# An antibody Fv against an ASCH domain-containing protein

The target is an ASCH domain-containing protein: MKNLPKMGFHESVVPQVFDGKISTWRLRDHNFKNGDIVAFENSQTEEIFGFGEMTNVTTTTVGQIDLKDKSHYKTYKTRQELIDAFKRHYPAYEITEDTPVFAYTYKFKKEL

The starting Fv, with heavy (HC) and light (LC) chains each numbered sequentially: VH: EVQLVQSGAEVKKPGESLKISCKGSGYTSTFYYISWVRQMPGKGLEWMGFIYTHSGSTNYAPSFQGQVTISADKSISTAYLQWSSLKASDTAMYYCARLRDLSDLLVMTSWGQGTLVTVSS VL: DIQMTQSPSSLSASVGDRVTITCRASQSIQRGLAWYQQKPGKAPKLLIYAASTLHSGVPSRFSGSGSGTDFTLTISSLQPEDFATYYCQQSFSYPWTFGQGTKVEIK

The two are predicted to dock like this:
Amino acid sequence: MKNLPKMGFHESVVPQVFDGKISTWRLRDHNFKNGDIVAFENSQTEEIFGFGEMTNVTTTTVGQIDLKDKSHYKTYKTRQELIDAFKRHYPAYEITEDTPVFAYTYKFKKEL
Amino acid sequence: EVQLVQSGAEVKKPGESLKISCKGSGYTSTFYYISWVRQMPGKGLEWMGFIYTHSGSTNYAPSFQGQVTISADKSISTAYLQWSSLKASDTAMYYCARLRDLSDLLVMTSWGQGTLVTVSS
Amino acid sequence: DIQMTQSPSSLSASVGDRVTITCRASQSIQRGLAWYQQKPGKAPKLLIYAASTLHSGVPSRFSGSGSGTDFTLTISSLQPEDFATYYCQQSFSYPWTFGQGTKVEIK
């Protein structure tokens, strides 16, 4: 528990975490393992707003993501809608259906 | 706003040890990264490595691994760059920079003023 | 390691000129490229990250483009304060690497 790596969330996503978002899709490998406690940061304010205990760590692709996965909170009607969302959130990445995605599922808590 | 203030210029002889510092202000927590960048006289920029100050976890460029030590004291918001035995070839300007995670990309957004290290006999 | 090669190494231009600096990566870095400005005796200053995203407070005459291996920094109308050396830097793959720099001189 002492390591406490951090992971940023866009300020518009932070309320979703409080409202039941329990998974996040990342394009950079954060090297998390199941059981890791991760400090969650509002990327705009840099405030640590809570912590996530990793319960599932998997790799997938943009093309294989379940568009209706409610654990992510935001769902998508089409694959293109998902691709467009990735492009908006991750401007440093080239997004295709083959793009690798690191999928992190967590149990959120506001305080340790 | 985050500001980084580095320790003053150093004049050293080969074989001496040295530890230079980068003190930050304006941080909201201990959860931040500091990068070190070398600029040899008249030369370009070289990334040396970074540290996550909360845990002390480091990532070094291979050419600097084992050549320097990057460390931090999060209780005083300070990162360090250290040599156990300086060489004349270590003569350079050394910058620290704060990293931000901007959309899953680490970016050097704020830089210290630099510390000139001169190593000569 | 990903090598970053800038062109030209130096240039001279007049106030008001359009200036273009290129940066080539030895392998794809997607859009994981930043541009820095360094004035003599000063620390580098971030201009652009993610190839084309203008950093806060940077004048709109600066722009970036490119993806993959070929990238461009453009100054649309060169100003006297733009005398500096410009560096590209990839943050796609460790170790992070800089281009060798491009010195821009005002005629």

Every structure and binding change here is a model's prediction, not a measurement.

## The heavy-chain loops and their light-chain neighbours

The first step, HC p.Ser29Ile/p.His54Leu/p.Asp104His, is predicted to destabilize the complex greatly, so the starting design remains the incumbent, the best so far. The variant cannot be placed reliably. In the incumbent, HC Asp104 forms a salt bridge with target Arg28 and hydrogen bonds with target His30 and the backbone of Leu27 and Arg28 (residues without HC or LC are the target's). Histidine probably cannot replace that carboxylate, though any of the changes could be responsible.

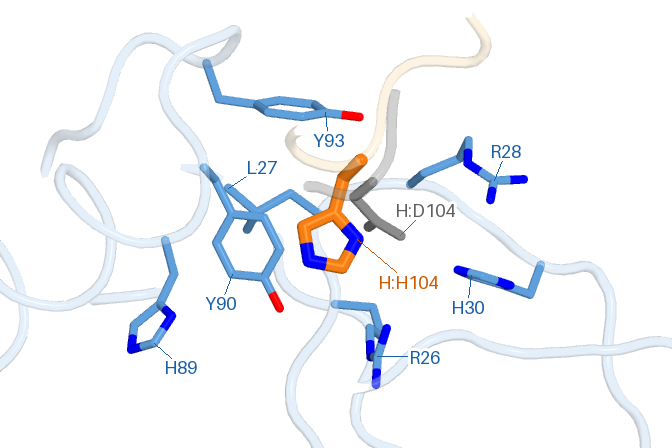
HC p.Asp104His overlaid on the earlier pose near target Leu27, Arg28 and His30, with the old side chain gray, the new orange and the target blue. Each close-up shows one of several predicted models, with close polar atoms joined by dashes; the text follows the consensus of the predictions, so the two can differ.

HC p.Tyr52Phe/HC p.Arg98Met/LC p.Thr53Leu is expected to reduce affinity sharply. Lacking a hydroxyl, HC Phe52 loses the hydrogen bond to the Leu4 backbone, and neutral HC Met98 gives up a salt bridge with Glu46. LC Leu53 meets Pro91, but the pose shifts, and the polar losses may outweigh that gain.

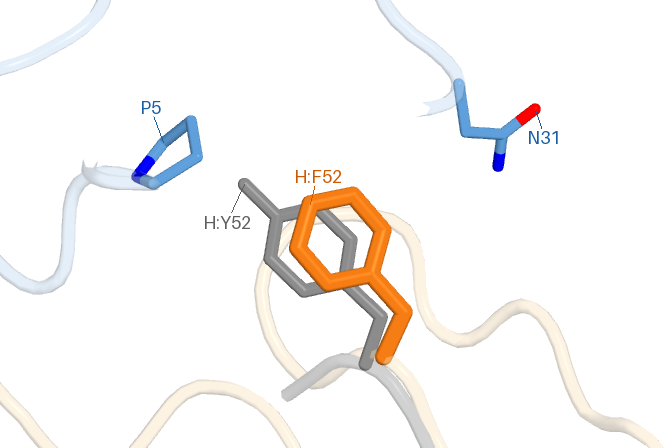
HC p.Tyr52Phe near target Pro5 and Asn31, with the old binder overlaid on the new pose.

A large destabilization is also predicted for HC p.Ser29Met/HC p.Phe31Ile/LC p.Arg31Tyr. The new arrangement is uncertain, but both chains have much at stake: HC Phe31 covers hydrophobic Leu4, Ala39 and Ile48, while LC Arg31 hydrogen-bonds to the backbone of Ala92 and Tyr93.

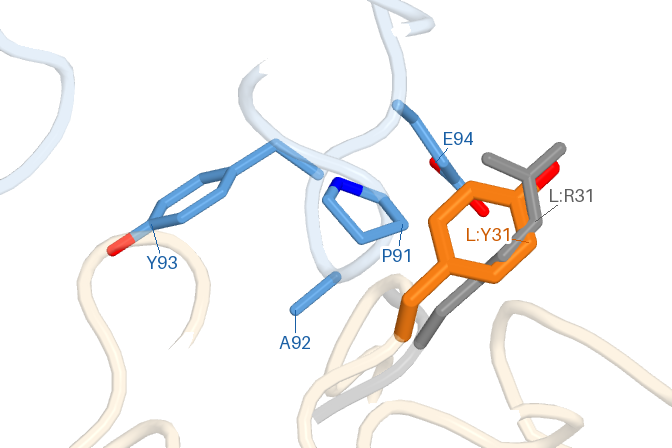
LC p.Arg31Tyr overlaid on the earlier pose beside target Pro91 to Glu94.

LC p.Thr53Ile leaves expected affinity about level and is not kept. Isoleucine rests against Pro91, which threonine only grazes, and HC Asp104 gains a salt bridge with Arg26. Extra contacts evidently need not improve a design.

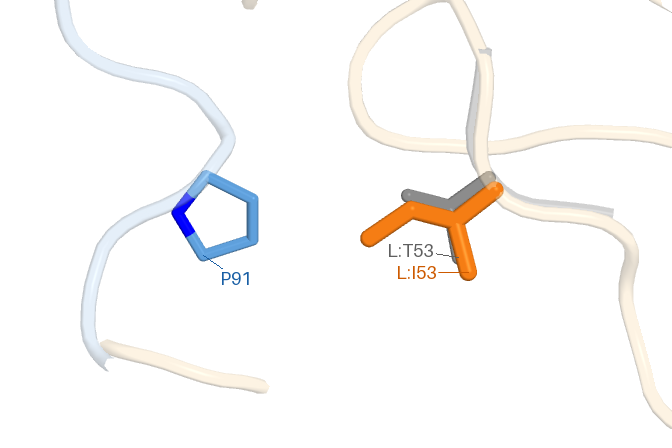
LC p.Thr53Ile beside target Pro91.

Alone, LC p.Arg31Phe is predicted to destabilize the complex severely. No dependable structure emerges, but phenylalanine's side chain cannot donate arginine's hydrogen bond to the Tyr93 backbone, and a rigid ring may fit poorly against Ala92.

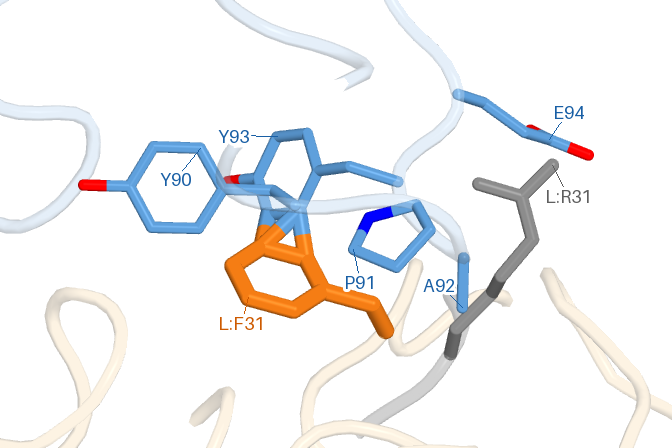
LC p.Arg31Phe beside target Tyr90 to Glu94.

## Around the target's N-terminal segment

HC p.His54Asp is expected to reduce affinity. Aspartate keeps histidine's contact with Leu4 and adds Asn3, but HC Phe31 leaves Ala39 and Ile48, and HC Thr28 loses its hydrogen bond to the Glu46 backbone. A small charged group may be a poorer neighbour for leucine than a ring is.

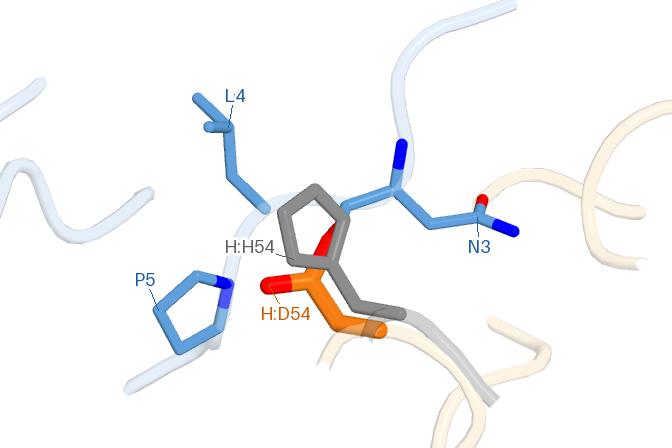
HC p.His54Asp near target Asn3, Leu4 and Pro5, with the old binder overlaid on the new pose.

With HC p.Tyr32Arg, the complex is predicted to be less stable. Tyrosine hardly reaches Lys6, whereas arginine lies against it and bonds to its backbone. However, HC Phe31 loses its own bond to Lys6, and the new positive charge sits near target Arg28, which probably repels it.

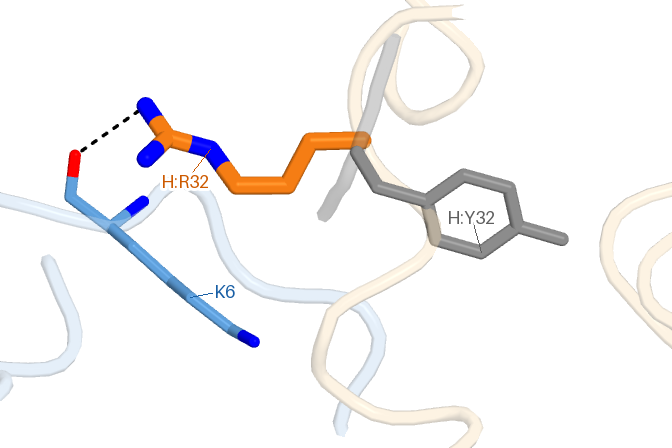
HC p.Tyr32Arg near target Lys6, with the old binder overlaid on the new pose.

HC p.Phe31Trp/HC p.Tyr52Phe/LC p.Ala50Gly brings a steep fall in expected affinity. The changes enlarge the ring on Leu4, Ala39 and Ile48, delete the hydroxyl bonded to Leu4, and remove a methyl group from against Pro91 and Ala92. Crowding or lost contact could each matter, and there is no trustworthy pose to consult.

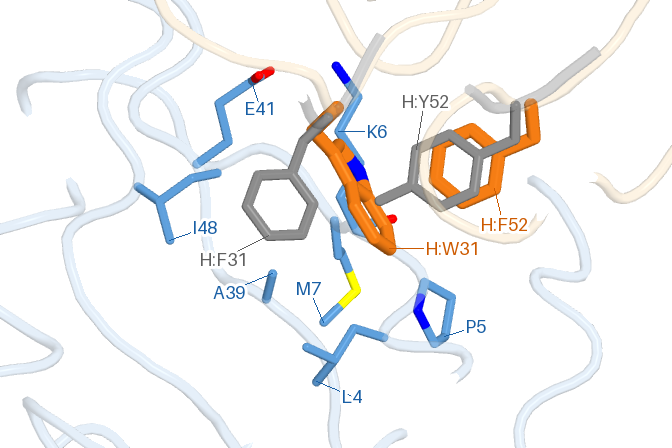
HC p.Phe31Trp/p.Tyr52Phe overlaid on the earlier pose near target Leu4, Pro5, Ala39 and Ile48.

HC p.Tyr32Ile is predicted to stabilize the complex and joins the incumbent. Isoleucine itself makes no lasting target contact. Instead, HC Phe31 gains packing against Lys6 and HC Ser103 trades Pro91 for Tyr90, while HC Asp104 loses its salt bridge with Arg28. These contacts do not clearly explain the gain, which may come indirectly from how the loops settle.

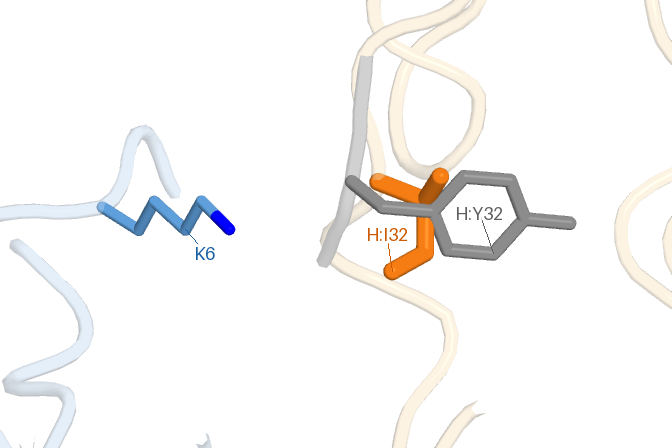
HC p.Tyr32Ile near target Lys6.

## The light chain along target Pro91 to Glu94

On this new incumbent, LC p.Arg31Leu is expected to reduce affinity greatly. Arginine here hydrogen-bonds to the backbone of Pro91 and Tyr93, and its main chain pairs with Ala92. The variant's placement is unresolved, but leucine and phenylalanine faring alike suggests that hydrophobic bulk cannot substitute for a long hydrogen-bond donor.

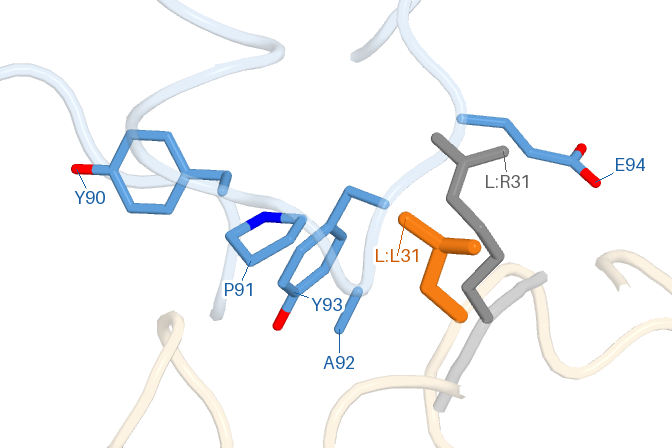
LC p.Arg31Leu overlaid on the earlier pose beside target Tyr90 to Glu94.

For HC p.Ser55His/HC p.Asp101Val/LC p.Gln30Tyr, the prediction is a much less stable complex, with no reliable geometry. Valine cannot keep the salt bridge from HC Asp101 to Arg28. The new rings might also disturb the contact of HC Ser55 with Asn3 and the hydrogen bond from LC Gln30 to the Glu94 backbone.

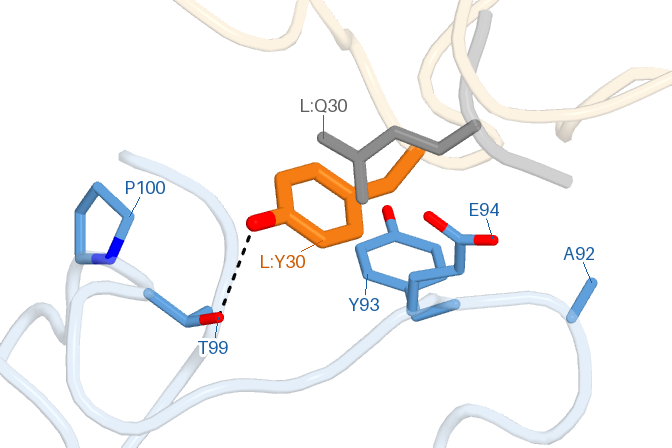
LC p.Gln30Tyr near target Ala92, Tyr93 and Glu94.

LC p.Gly32Lys is expected to enhance affinity and is carried forward. Glycine scarcely meets Ala92, whereas lysine lies along both Ala92 and Tyr93, as LC Gln30 lets go of the latter. No salt bridge appears, so the benefit probably comes from lysine's long hydrocarbon stem filling unused space.

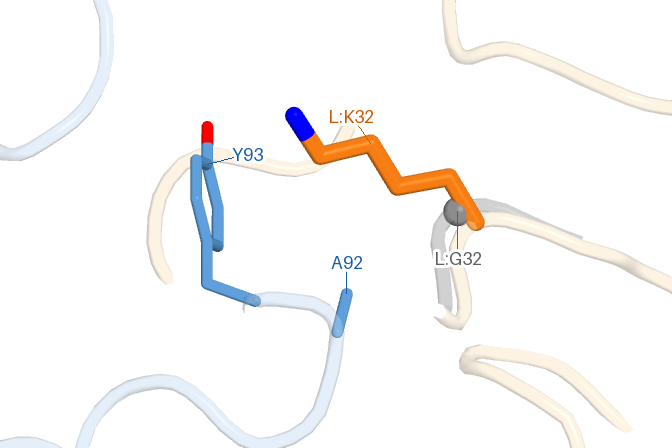
LC p.Gly32Lys beside target Ala92 and Tyr93.

## CDR-H3 and the flanking loops

HC p.Asp104Glu leaves predicted stability essentially unchanged, and aspartate stays. Glutamate preserves the hydrogen bonds to Leu27, Arg28, His30 and Tyr93 and adds a salt bridge with Arg26. This basic site seems to accept a carboxylate at either length.

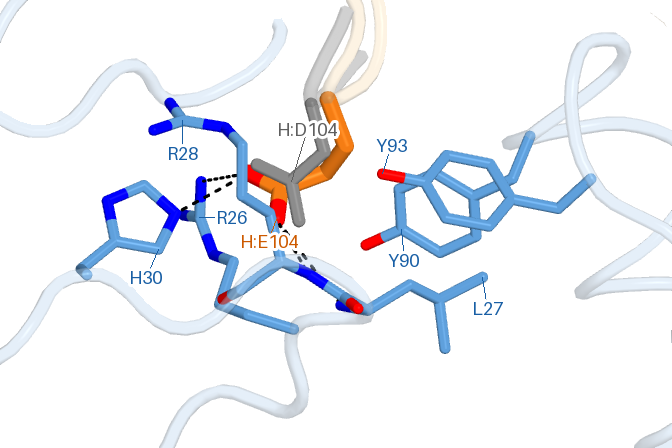
HC p.Asp104Glu among target Arg26, Leu27, Arg28 and His30.

Next, HC p.Leu105Phe is expected to reduce affinity. Both side chains sit against Ala92, and LC Gly68 even gains a backbone hydrogen bond to Glu94, so the contacts leave this loss unexplained.

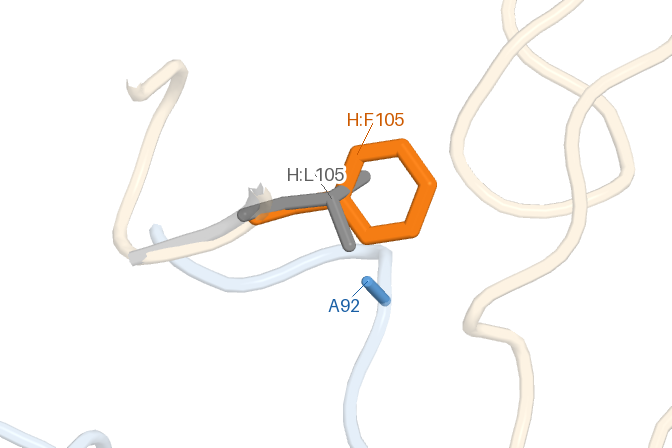
HC p.Leu105Phe beside target Ala92.

HC p.Ser55Asp/p.Asp104Ser/p.Leu106Phe is predicted to destabilize the complex strongly. HC Asp55 still touches Asn3, and HC Phe106 finds no stable partner where leucine only brushes Arg28. HC Ser104 stays against Tyr90 and Tyr93 but loses the hydrogen bonds to Leu27, Arg28 and His30. That loss is the likeliest cause, although this step does not isolate it.

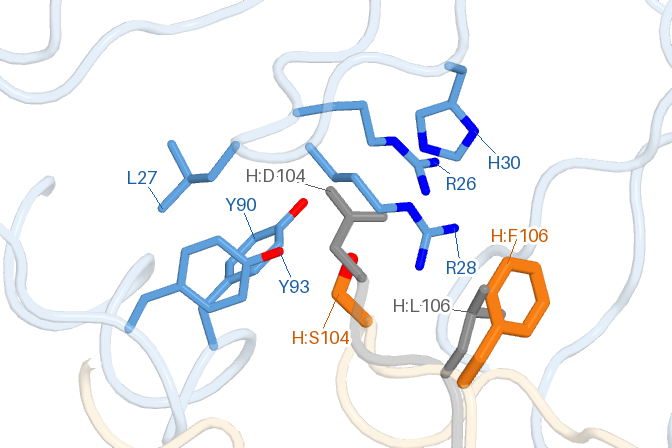
HC p.Asp104Ser/p.Leu106Phe near target Arg28, His30, Tyr90 and Tyr93.

With HC p.Tyr52Phe/HC p.Asp104Gly/LC p.Lys32Leu, expected affinity drops far below the incumbent's. The variant has no well-defined pose. It lacks both the hydroxyl bonded to Leu4 and the carboxylate near Arg28, and it shortens the side chain on Ala92 and Tyr93. Any of these could contribute.

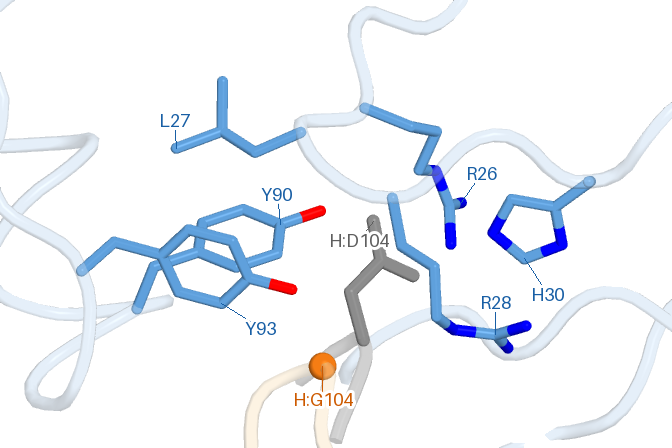
HC p.Asp104Gly among target Leu27, Arg28, His30 and Tyr93.

HC p.Phe31Thr/HC p.His54Tyr/LC p.Ser28Arg is predicted to stabilize the complex and becomes the incumbent. HC Thr31 gives up phenylalanine's contacts with Lys6, Ala39 and Ile48 but hydrogen-bonds to the backbone of Lys2 and Leu4. HC Tyr54 spreads beyond Leu4 to Asn3 and Pro5, and LC Arg28 forms a salt bridge with Glu94, which serine hardly reaches. Nearby, HC Ser29 and HC Thr30 engage Lys6 and Asn3 respectively, while HC Tyr33 and HC Tyr52 disengage. The rebuilt N-terminal grip and the new charge pair may both help, but their shares are unknown.

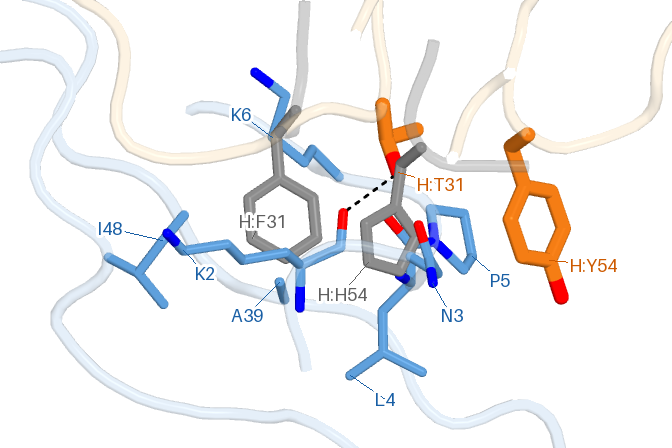
HC p.Phe31Thr/p.His54Tyr with target Lys2 to Lys6, Ala39 and Ile48.

## The whole interface

The best design carries HC p.Phe31Thr/p.Tyr32Ile/p.His54Tyr and LC p.Ser28Arg/p.Gly32Lys. Its interface is modelled with confidence, and its expected affinity is far above the starting design's.

Its sequence: VH: EVQLVQSGAEVKKPGESLKISCKGSGYTSTTIYISWVRQMPGKGLEWMGFIYTYSGSTNYAPSFQGQVTISADKSISTAYLQWSSLKASDTAMYYCARLRDLSDLLVMTSWGQGTLVTVSS VL: DIQMTQSPSSLSASVGDRVTITCRASQRIQRKLAWYQQKPGKAPKLLIYAASTLHSGVPSRFSGSGSGTDFTLTISSLQPEDFATYYCQQSFSYPWTFGQGTKVEIK

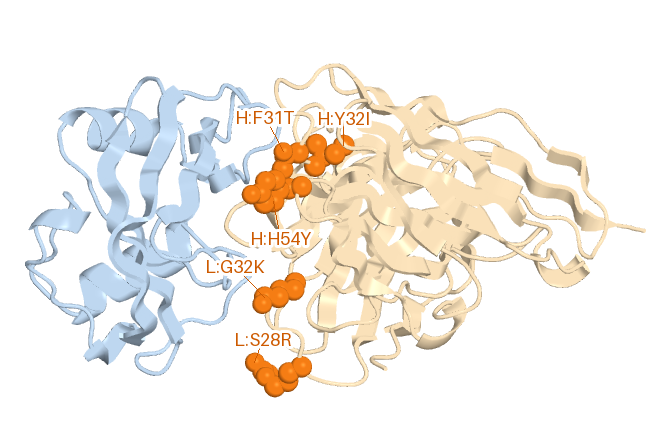
The final complex, with the target pale blue, the binder pale orange and side chains that differ from the start as orange spheres.

The predictions favor a carboxylate at HC 104, either aspartate or glutamate, facing target His30 and the Leu27 and Arg28 backbone. They also favor arginine at LC 31, donating hydrogen bonds to the backbone of Pro91 and Tyr93, with the long side chain of LC Lys32 beside it. The best design pairs HC Asp101 with target Arg28, HC Arg98 and HC Arg100 with Glu46, and LC Arg28 with Glu94. Toward the target's N-terminus, isoleucine is favored at HC 32, while a small polar HC 31 and an aromatic HC 54 are supported as part of a combined change.

The predictions argue against hydrophobic replacements at LC 31, arginine at HC 32, aspartate at HC 54 and phenylalanine at HC 105. Removing the acid at HC 104 also looks best avoided, though that evidence comes only from combined changes.